# Refining a minibinder against a Bacteroidota nucleotidyl transferase domain

The target is a polymerase nucleotidyl transferase domain-containing protein from Bacteroidota.

Target sequence: MIGKELANNIIEVLLPYMPSKIGIFGSYARNENKEGSDLDILISLKKPISLLKLVQLQQTLTDDLGIPVDLVTENSLKNPRLKQFIYHDLVTIYNEEE

Starting minibinder: EEEEEFELSDDQLRRVVRGLFELFVVLARRNGDKYDDEFVRFTTLFASGDAKSRRRALKALAEIFDELGEDEQADVEDEFWLIKYERRRR

In silico complex, binder last:
Amino acid sequence: MIGKELANNIIEVLLPYMPSKIGIFGSYARNENKEGSDLDILISLKKPISLLKLVQLQQTLTDDLGIPVDLVTENSLKNPRLKQFIYHDLVTIYNEEE
Amino acid sequence: EEEEEFELSDDQLRRVVRGLFELFVVLARRNGDKYDDEFVRFTTLFASGDAKSRRRALKALAEIFDELGEDEQADVEDEFWLIKYERRRR
């Protein structure tokens, strides 16, 4: 289960990019994470960002959290199997709709 | 700022360049031989092992991706994650 402190740290790092939603999926969302597991994050952005910025942001999260991070944008998702994998376990930690 | 080479430590530079290159491999695979010259150039830059060459690679990789349309960029990202998550299922 993802803790409130981890969720808040993720939100604080990502908030400057004006996300509409942030979620966690994969092993962290299922409470199956092990040492070395990637933290899988889905982010919905109001404005597109470059792939360079996205990779930089992924590394910033990795450094700040001390956990390898995979940062996936919702806008890029096209493959139905990938969508099913992500949305099946998705835990929303931030939604601008309050 | 957009001055990535100015703000990145050597270790951050290595990781960002690696991440972009992994996405470039997917882009290249999707496009036949279109990026063959660029692939050789990147492997040559990486072989030197110095930060100056990595910054040149970073700039070139960023320019390639900035010139893509939004649909092709999304296709590359989607395929990259599909491959990665399918490997985890083993």
């Amino acid at each position: 289960m993802i803790g409130k402190e981890l969720a808040n740290n993720i939100i604080e790092v990502l908030l400057p990019y004006m996300p509409s939603k942030i979620g966690i999926f994969g092993s962290y969302a299922r409470n199956e994470n092990k040492e070395g597991s990637d933290l899988d994050i889905l982010i919905s952005l109001k404005k597109p960002i470059s792939l360079l910025k996205l990779v930089q942001l992924q590394q910033t999260l990795t450094d700040d959290l001390g956990i390898p991070v995979d940062l996936v944008t919702e806008n890029s998702l096209k493959n139905p199997r990938l969508k099913q994998f992500i949305y099946h376990d998705l835990v929303t930690i931030y939604n601008e709709e309050e | 700022e957009e001055e990535e080479e100015f703000e990145l430590s050597d270790d951050q530079l290595r990781r960002v360049v690696r991440g972009l290159f992994e996405l470039f491999v997917v882009l290249a695979r999707r496009n036949g031989d279109k990026y063959d010259d660029e692939f050789v150039r990147f492997t040559t830059l990486f072989a030197s092992g110095d930060a100056k060459s990595r910054r040149r690679a970073l700039k070139a990789l960023a320019e390639i991706f900035d010139e893509l349309g939004e649909d092709e960029q999304a296709d590359v990202e989607d395929e990259f994650w599909l491959i990665k998550y399918e490997r985890r299922r083993r």

Every structure here is a prediction, and each verdict on binding is computed from the modelled interface rather than measured.

1. The first candidate makes three substitutions in the starting binder: E4→P, F65→Y and L82→E. E4 has no stable partner, F65 rests against target L51, and binder L82 meets target N79. Together they are predicted to diminish binding severely, and no reliable complex emerges. A proline in helix 1 or added polarity at two hydrophobic contacts could be responsible.

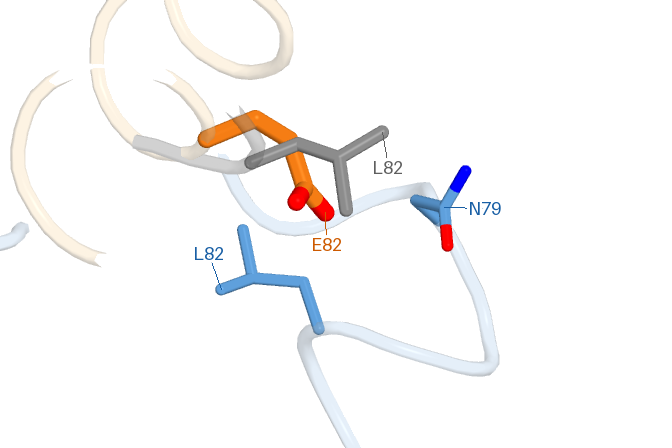
L82→E overlaid on the earlier design's pose near target N79 and L82, with the old side chain gray, the new one orange and target residues blue. The close-ups each come from a single predicted structure, whose polar contacts are dashed; only those that persist from model to model count as bonds in the text.

2. Y85→R and E86→L sit late in binder helix 5. Y85 lies among target F25, L82 and F85 and hydrogen-bonds to D40, while E86 forms a salt bridge with target R81. The pair is expected to hurt badly. The binder's placement becomes uncertain, perhaps because arginine brings a charge into a largely hydrophobic pocket.

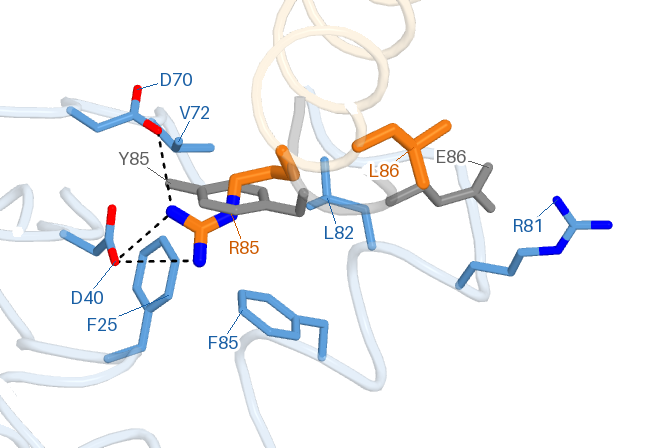
Y85→R and E86→L with target F25, D40, R81, L82 and F85.

3. Also in helix 5, Q73→W and W81→L replace residues that touch target L51 and target D70, V72 and L82, respectively. The prediction is highly damaging, with no dependable binding position. Tryptophan may crowd L51, while leucine would cover less of the second patch.

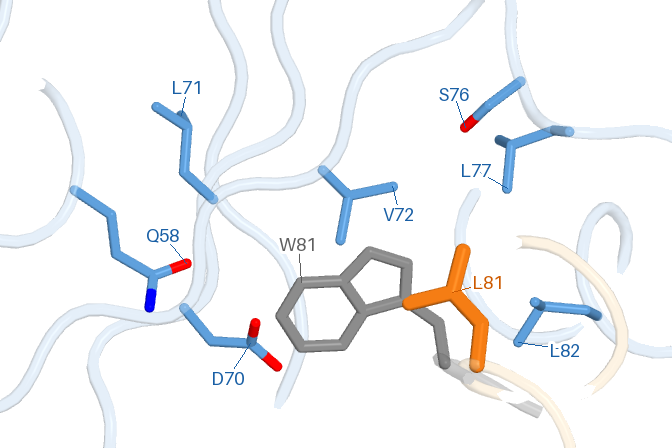
W81→L beside target D70, V72 and L82.

4. In helix 2 come R15→Q and L20→F. R15 hydrogen-bonds to target Q59 and pairs with D63; L20 nestles against target L51, L52 and V55. Predicted binding drops steeply. Q15 still touches Q59 but makes neither polar bond, and F20 loses V55. Binder Q12 picks up a hydrogen bond to target D63, apparently a poor replacement for the salt bridge.

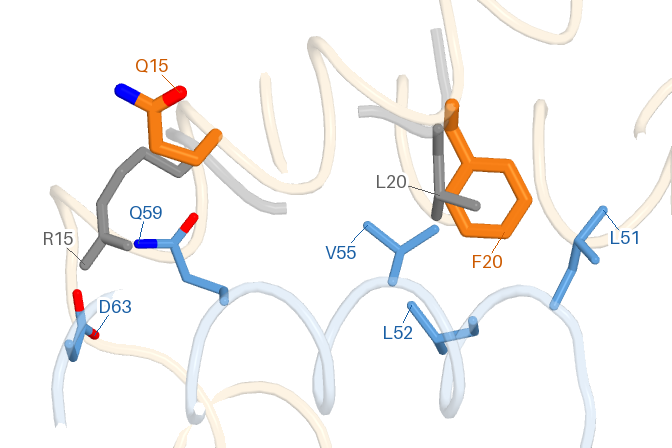
L20→F and R15→Q with target L51, L52, V55, Q59 and D63.

5. R15→Q returns with A74→V and Y85→D. Besides the R15 and Y85 contacts just described, this involves A74, which sits against target S76. The candidate is expected to hurt greatly and yields no trustworthy complex. Aspartate at 85 would face the target's acidic D40, a plausible repulsion on top of the lost arginine.

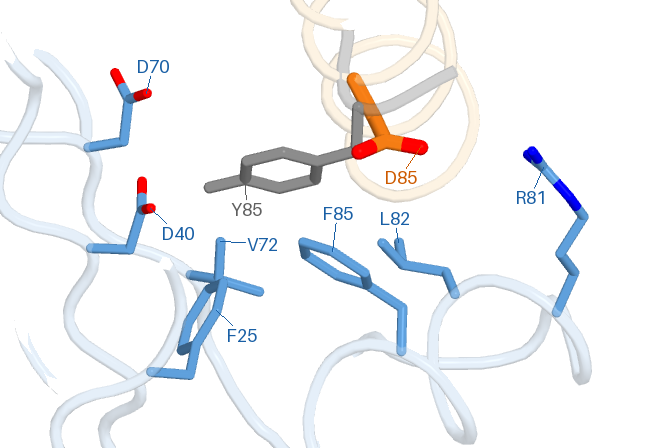
Y85→D among target F25, D40, L82 and F85.

6. Q12→R in helix 2 and E70→L in helix 5 alter residues that only graze target D63 and P48, respectively. The pair is predicted to boost binding, and this candidate becomes the template, the design on which further substitutions are made. R12 forms a salt bridge with target D63, lies along Q59, and hydrogen-bonds to T60 and the Q56 backbone. L70 settles against target P48. Both probably contribute, with a long cation suiting the polar helix face and leucine suiting the nonpolar proline ring.

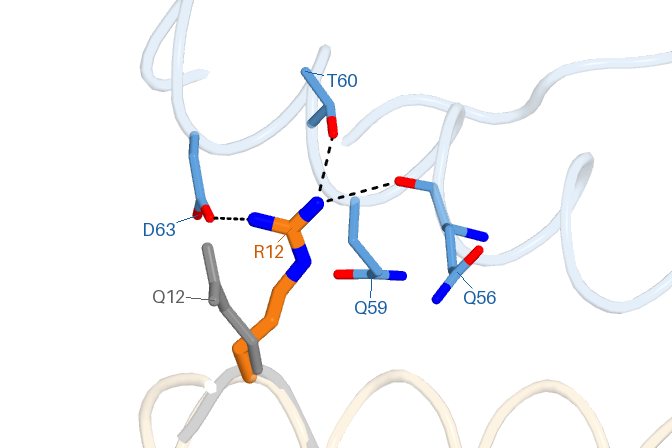
Q12→R beside target Q56, Q59, T60 and D63.

7. Next are E5→H in helix 1 and D66→Y in helix 4. In the template, E5 pairs with target K53 and hydrogen-bonds to Q56, while D66 just brushes target S50. This is predicted to be very damaging. Neither new residue holds a stable contact, and binder D71 and D75 lose some contact with target K78. Giving up the K53 salt bridge may be part of the cost.

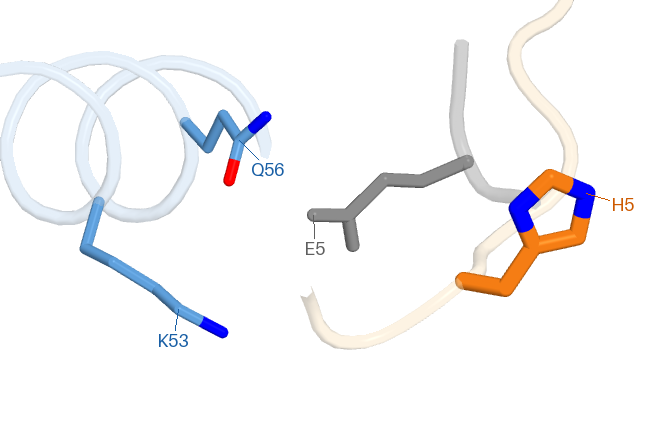
E5→H near target K53 and Q56.

8. This candidate combines D10→P, G19→E and A74→L. D10 has no regular partner, G19 lightly touches target V55, and A74 meets target S76. Binding is predicted to fall sharply, and the partners find no convincing arrangement. Proline could distort helix 2, and glutamate would put a charge beside the hydrophobic V55.

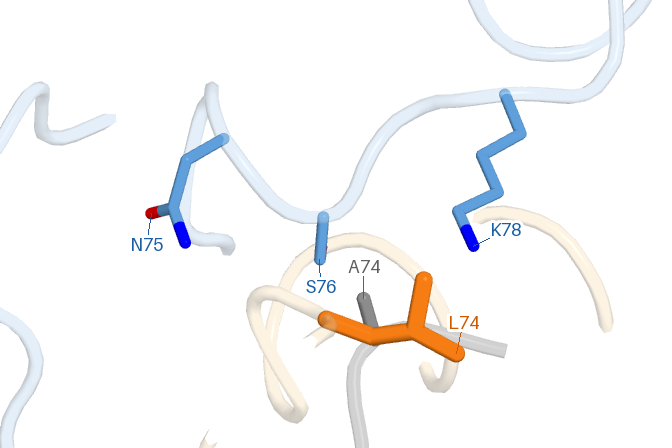
A74→L overlaid on the earlier pose, with target N75, S76 and K78.

9. E1→N changes the binder's free tip, while D75→E and L82→F change helix 5. D75 forms a salt bridge with target K78, and binder L82 touches target N79 and L82. The trio is predicted to be advantageous, and all three enter the template. F82 keeps both contacts and adds target R81, though N1 and E75 hold none. Binder L70 gains target S50, V76 reaches L51, and Q73 hydrogen-bonds to the L51 backbone. The broader ring and this closer fit plausibly outweigh the losses, which include the K78 salt bridge.

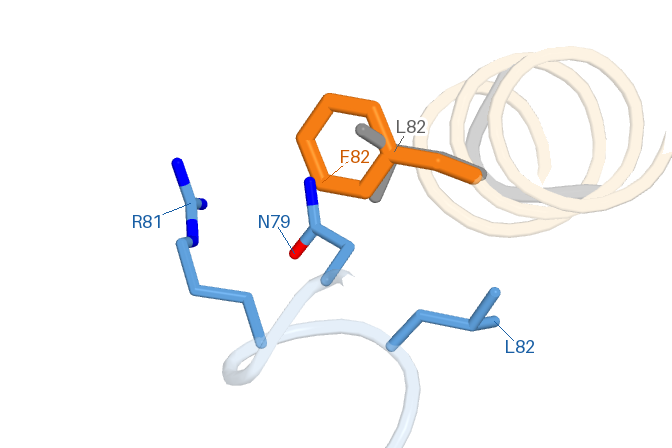
L82→F with target N79, R81 and L82.

10. V76→T and R88→P both fall in helix 5, where V76 touches target L51 and R88 makes salt bridges to target D38, D40 and D70. They are expected to hurt considerably, leaving the docking unresolved. Proline seems the likelier cause, since it removes the charge facing that acidic cluster and can break a helix.

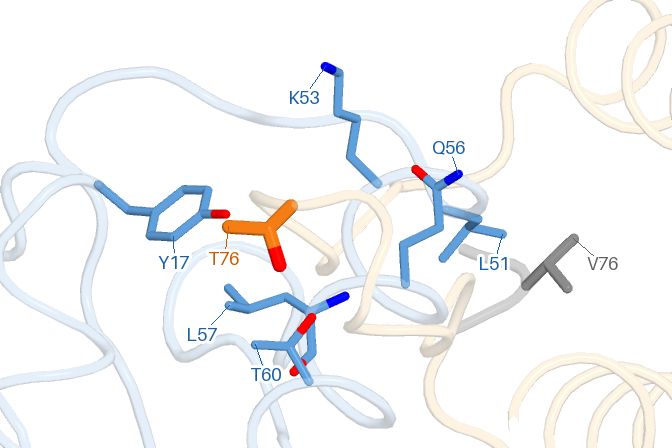
V76→T overlaid on the earlier pose, with target residues including L51, K53 and Q56.

11. A74→L, at the contact with target S76, is now paired with E3→L, at a position with no lasting target contact. The result is a large predicted loss of binding. L74 touches target N75 as well as S76, but binder L70, V76 and E77 lose contacts with target S50, L51 and T73, respectively. The bulkier side chain may nudge helix 5 out of place, although an indirect effect of L3 cannot be excluded.

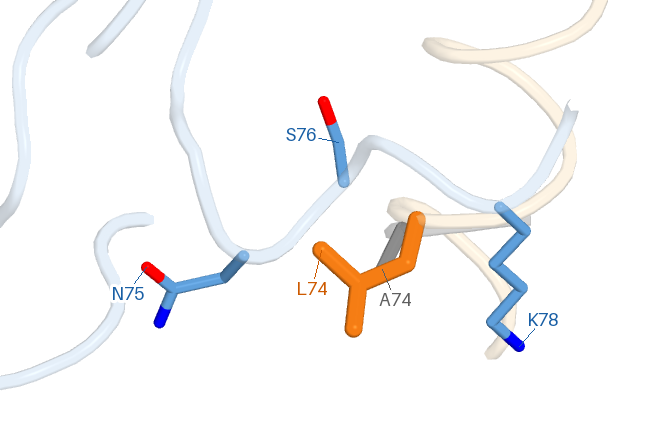
A74→L beside target N75, S76 and K78.

12. Here A74→L joins A62→V and Y85→M. A62, in helix 4, skims target L52; A74 still meets target S76, and Y85 fills its pocket by target F25 and D40. The combination is predicted to be severely damaging, and no credible complex forms. Leucine at 74 is again a suspect, and a β-branched valine may also sit poorly in helix 4.

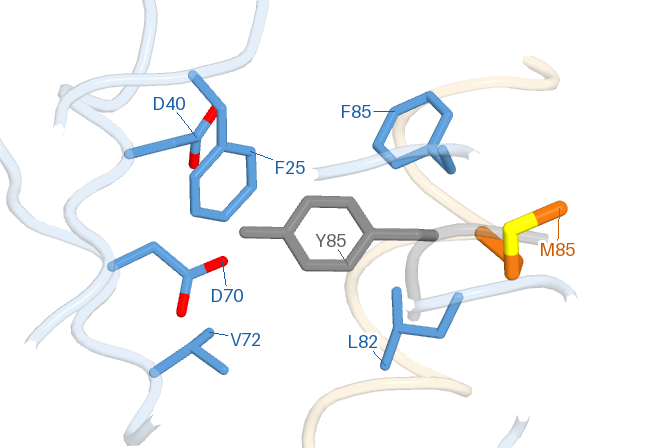
Y85→M among target F25, D40, L82 and F85.

13. F82→N and E86→W replace the ring lying against target N79, R81 and L82 and the glutamate paired with R81. The substitutions are predicted to be tolerated, with little net change, and the template stays. N82 hydrogen-bonds to target N79, W86 makes only glancing contact with R81, and binder R89 reaches target F85. These gains may offset the losses, suggesting that neither the ring nor the salt bridge is indispensable.

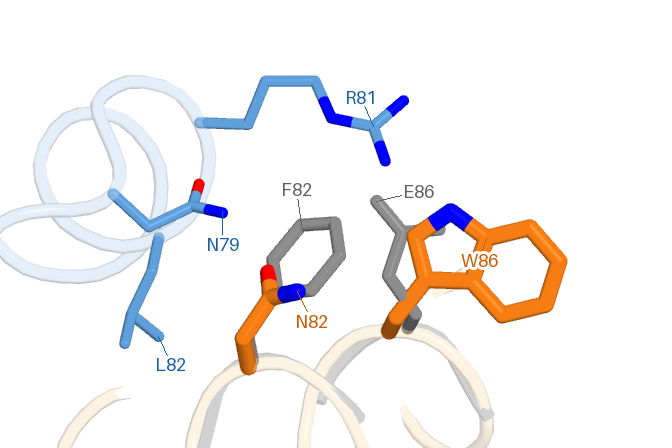
F82→N and E86→W with target N79, R81 and L82.

14. L20→H and E86→Y change the leucine against target L51 and L52 and, again, the partner of target R81. They are expected to hurt substantially, and the model cannot place the binder with confidence. Since an aromatic at 86 passed in the previous candidate, suspicion falls on the polar histidine facing two leucines.

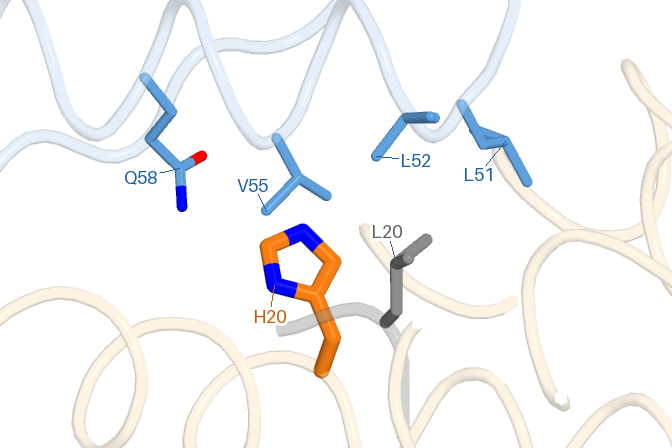
L20→H overlaid on the earlier pose, near target L51, L52 and V55.

15. E75→D restores the starting residue at a position now without a stable contact, while Y85→M replaces the tyrosine bonded to target D40. The pair is predicted to diminish binding greatly. D75 regains its salt bridge with target K78, and M85 keeps target F25, L82 and F85 but loses D40. The missing hydrogen bond may matter here, and the restored salt bridge evidently does not rescue the candidate.

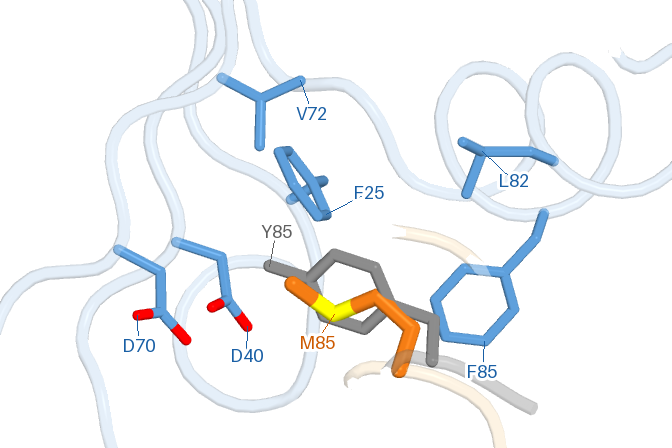
Y85→M with target F25, D40, L82 and F85.

16. Y85→M is tried alongside L23→R and W81→Q. L23 touches target L51, W81 spans target D70, L71, V72 and L82, and Y85 has its usual pocket. Predicted binding is essentially unchanged, and the template is kept. R23 reaches target V55 as well as L51, while Q81 retains only V72 and L82, and M85 only L82 and F85. Binder D78 and K84 add contacts with target N79 and D70. These gains may compensate, but the contacts do not really explain why methionine is tolerated here and not in the previous candidate.

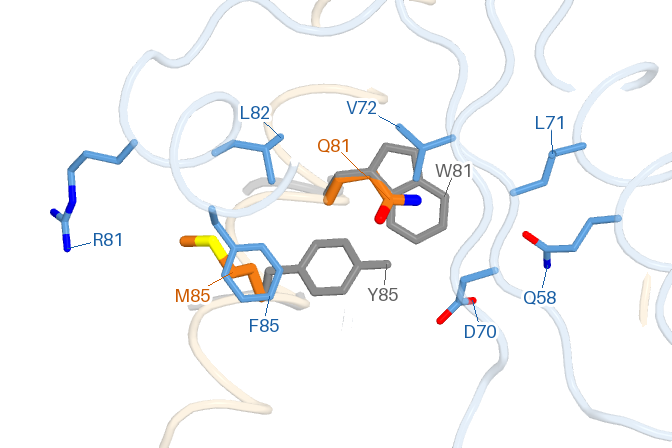
Y85→M and W81→Q with target D70, L71, V72, L82 and F85.

17. R15→Y and L70→V replace the arginine bonded to target Q59 and D63 and the leucine against target P48 and S50. The predicted damage is large, with no well-defined complex. Tyrosine cannot form the salt bridge, and valine may be too short to reach its partners.

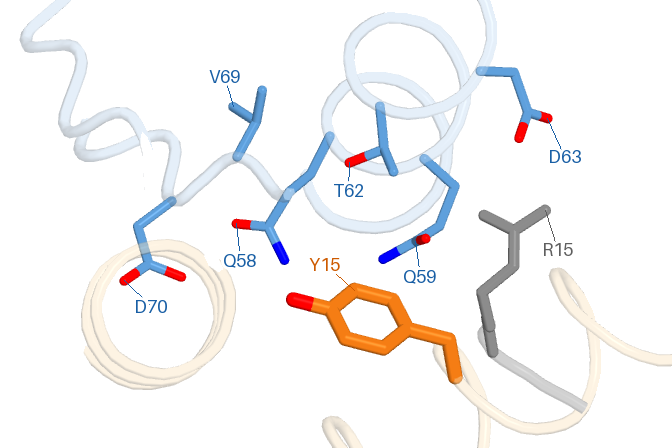
R15→Y overlaid on the earlier pose, near target Q59, T62 and D63.

18. R12→S and F82→M change the arginine that engages target Q56, Q59, T60 and D63 and the ring beside target N79, R81 and L82. This is expected to hurt, though not drastically. S12 keeps only a hydrogen bond to D63, and M82 loses R81. Position 82 has already accepted a smaller residue, so the lost arginine network is the likelier explanation.

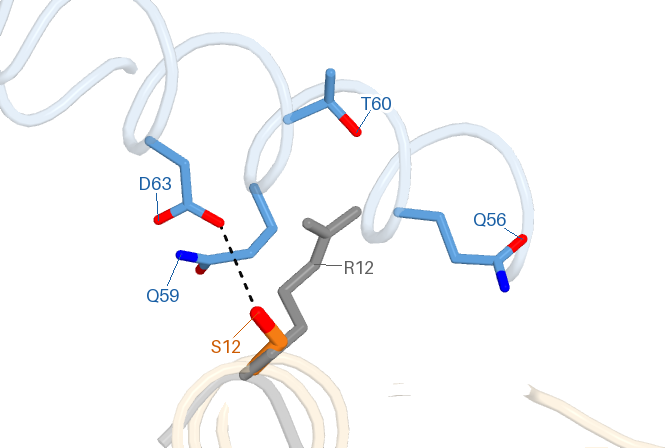
R12→S beside target Q56, Q59, T60 and D63.

19. A74→P and K84→Y alter the helix 5 contact with target S76 and a salt bridge to target D70. Together they are predicted to diminish binding heavily, and no settled binding mode appears. Proline may kink the main binding helix, while tyrosine withdraws a positive charge from an acidic patch.

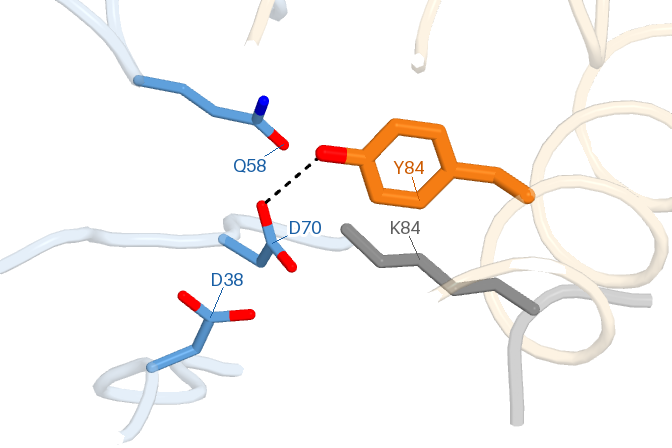
K84→Y near target D38, Q58 and D70.

The best design overall is candidate 9, which carries E1→N, Q12→R, E70→L, D75→E and L82→F. Its interface is modelled with confidence, and it is predicted to bind better than the start.

Final minibinder: NEEEEFELSDDRLRRVVRGLFELFVVLARRNGDKYDDEFVRFTTLFASGDAKSRRRALKALAEIFDELGLDEQAEVEDEFWFIKYERRRR

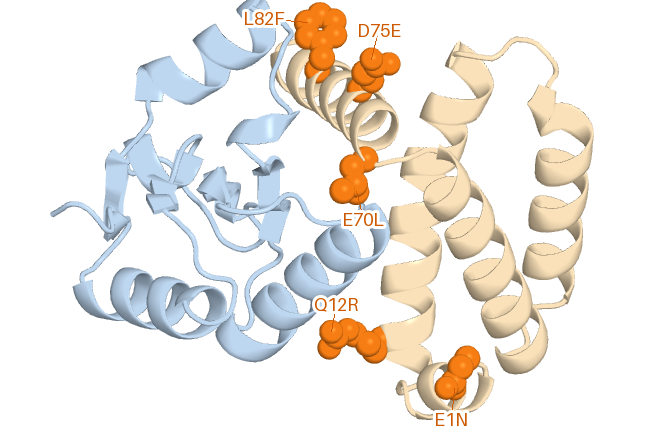
The final complex, with the target pale blue, the binder pale orange and side chains that differ from the start as orange spheres.

The predictions favor a binder that grips this target with helices 2 and 5, though substitutions always came in groups, so preferences at single positions are inferences. Binder positions 12 and 15 favor arginines that reach target Q59 and D63. The hydrophobic patch at target L51, L52 and V55 suits nonpolar side chains such as binder V16, L20, F65 and V76, with L70 nearby against target P48.

Along helix 5, the models favor a small alanine at 74, hydrogen bonds from E77 and D78 to the target's T73–N79 stretch, and positive K84 and R88 facing the acidic cluster of target D38, D40 and D70. Binder W81 and Y85 cover the surface around target V72, F25 and F85, and are the safer choices even though one combination replaces both without a predicted loss. Positions 82 and 86 appear more flexible. The predictions argue against prolines within helices, extra bulk at 74, a charged residue at 85, and removing the charges that pair with target D63, K53 or the acidic cluster.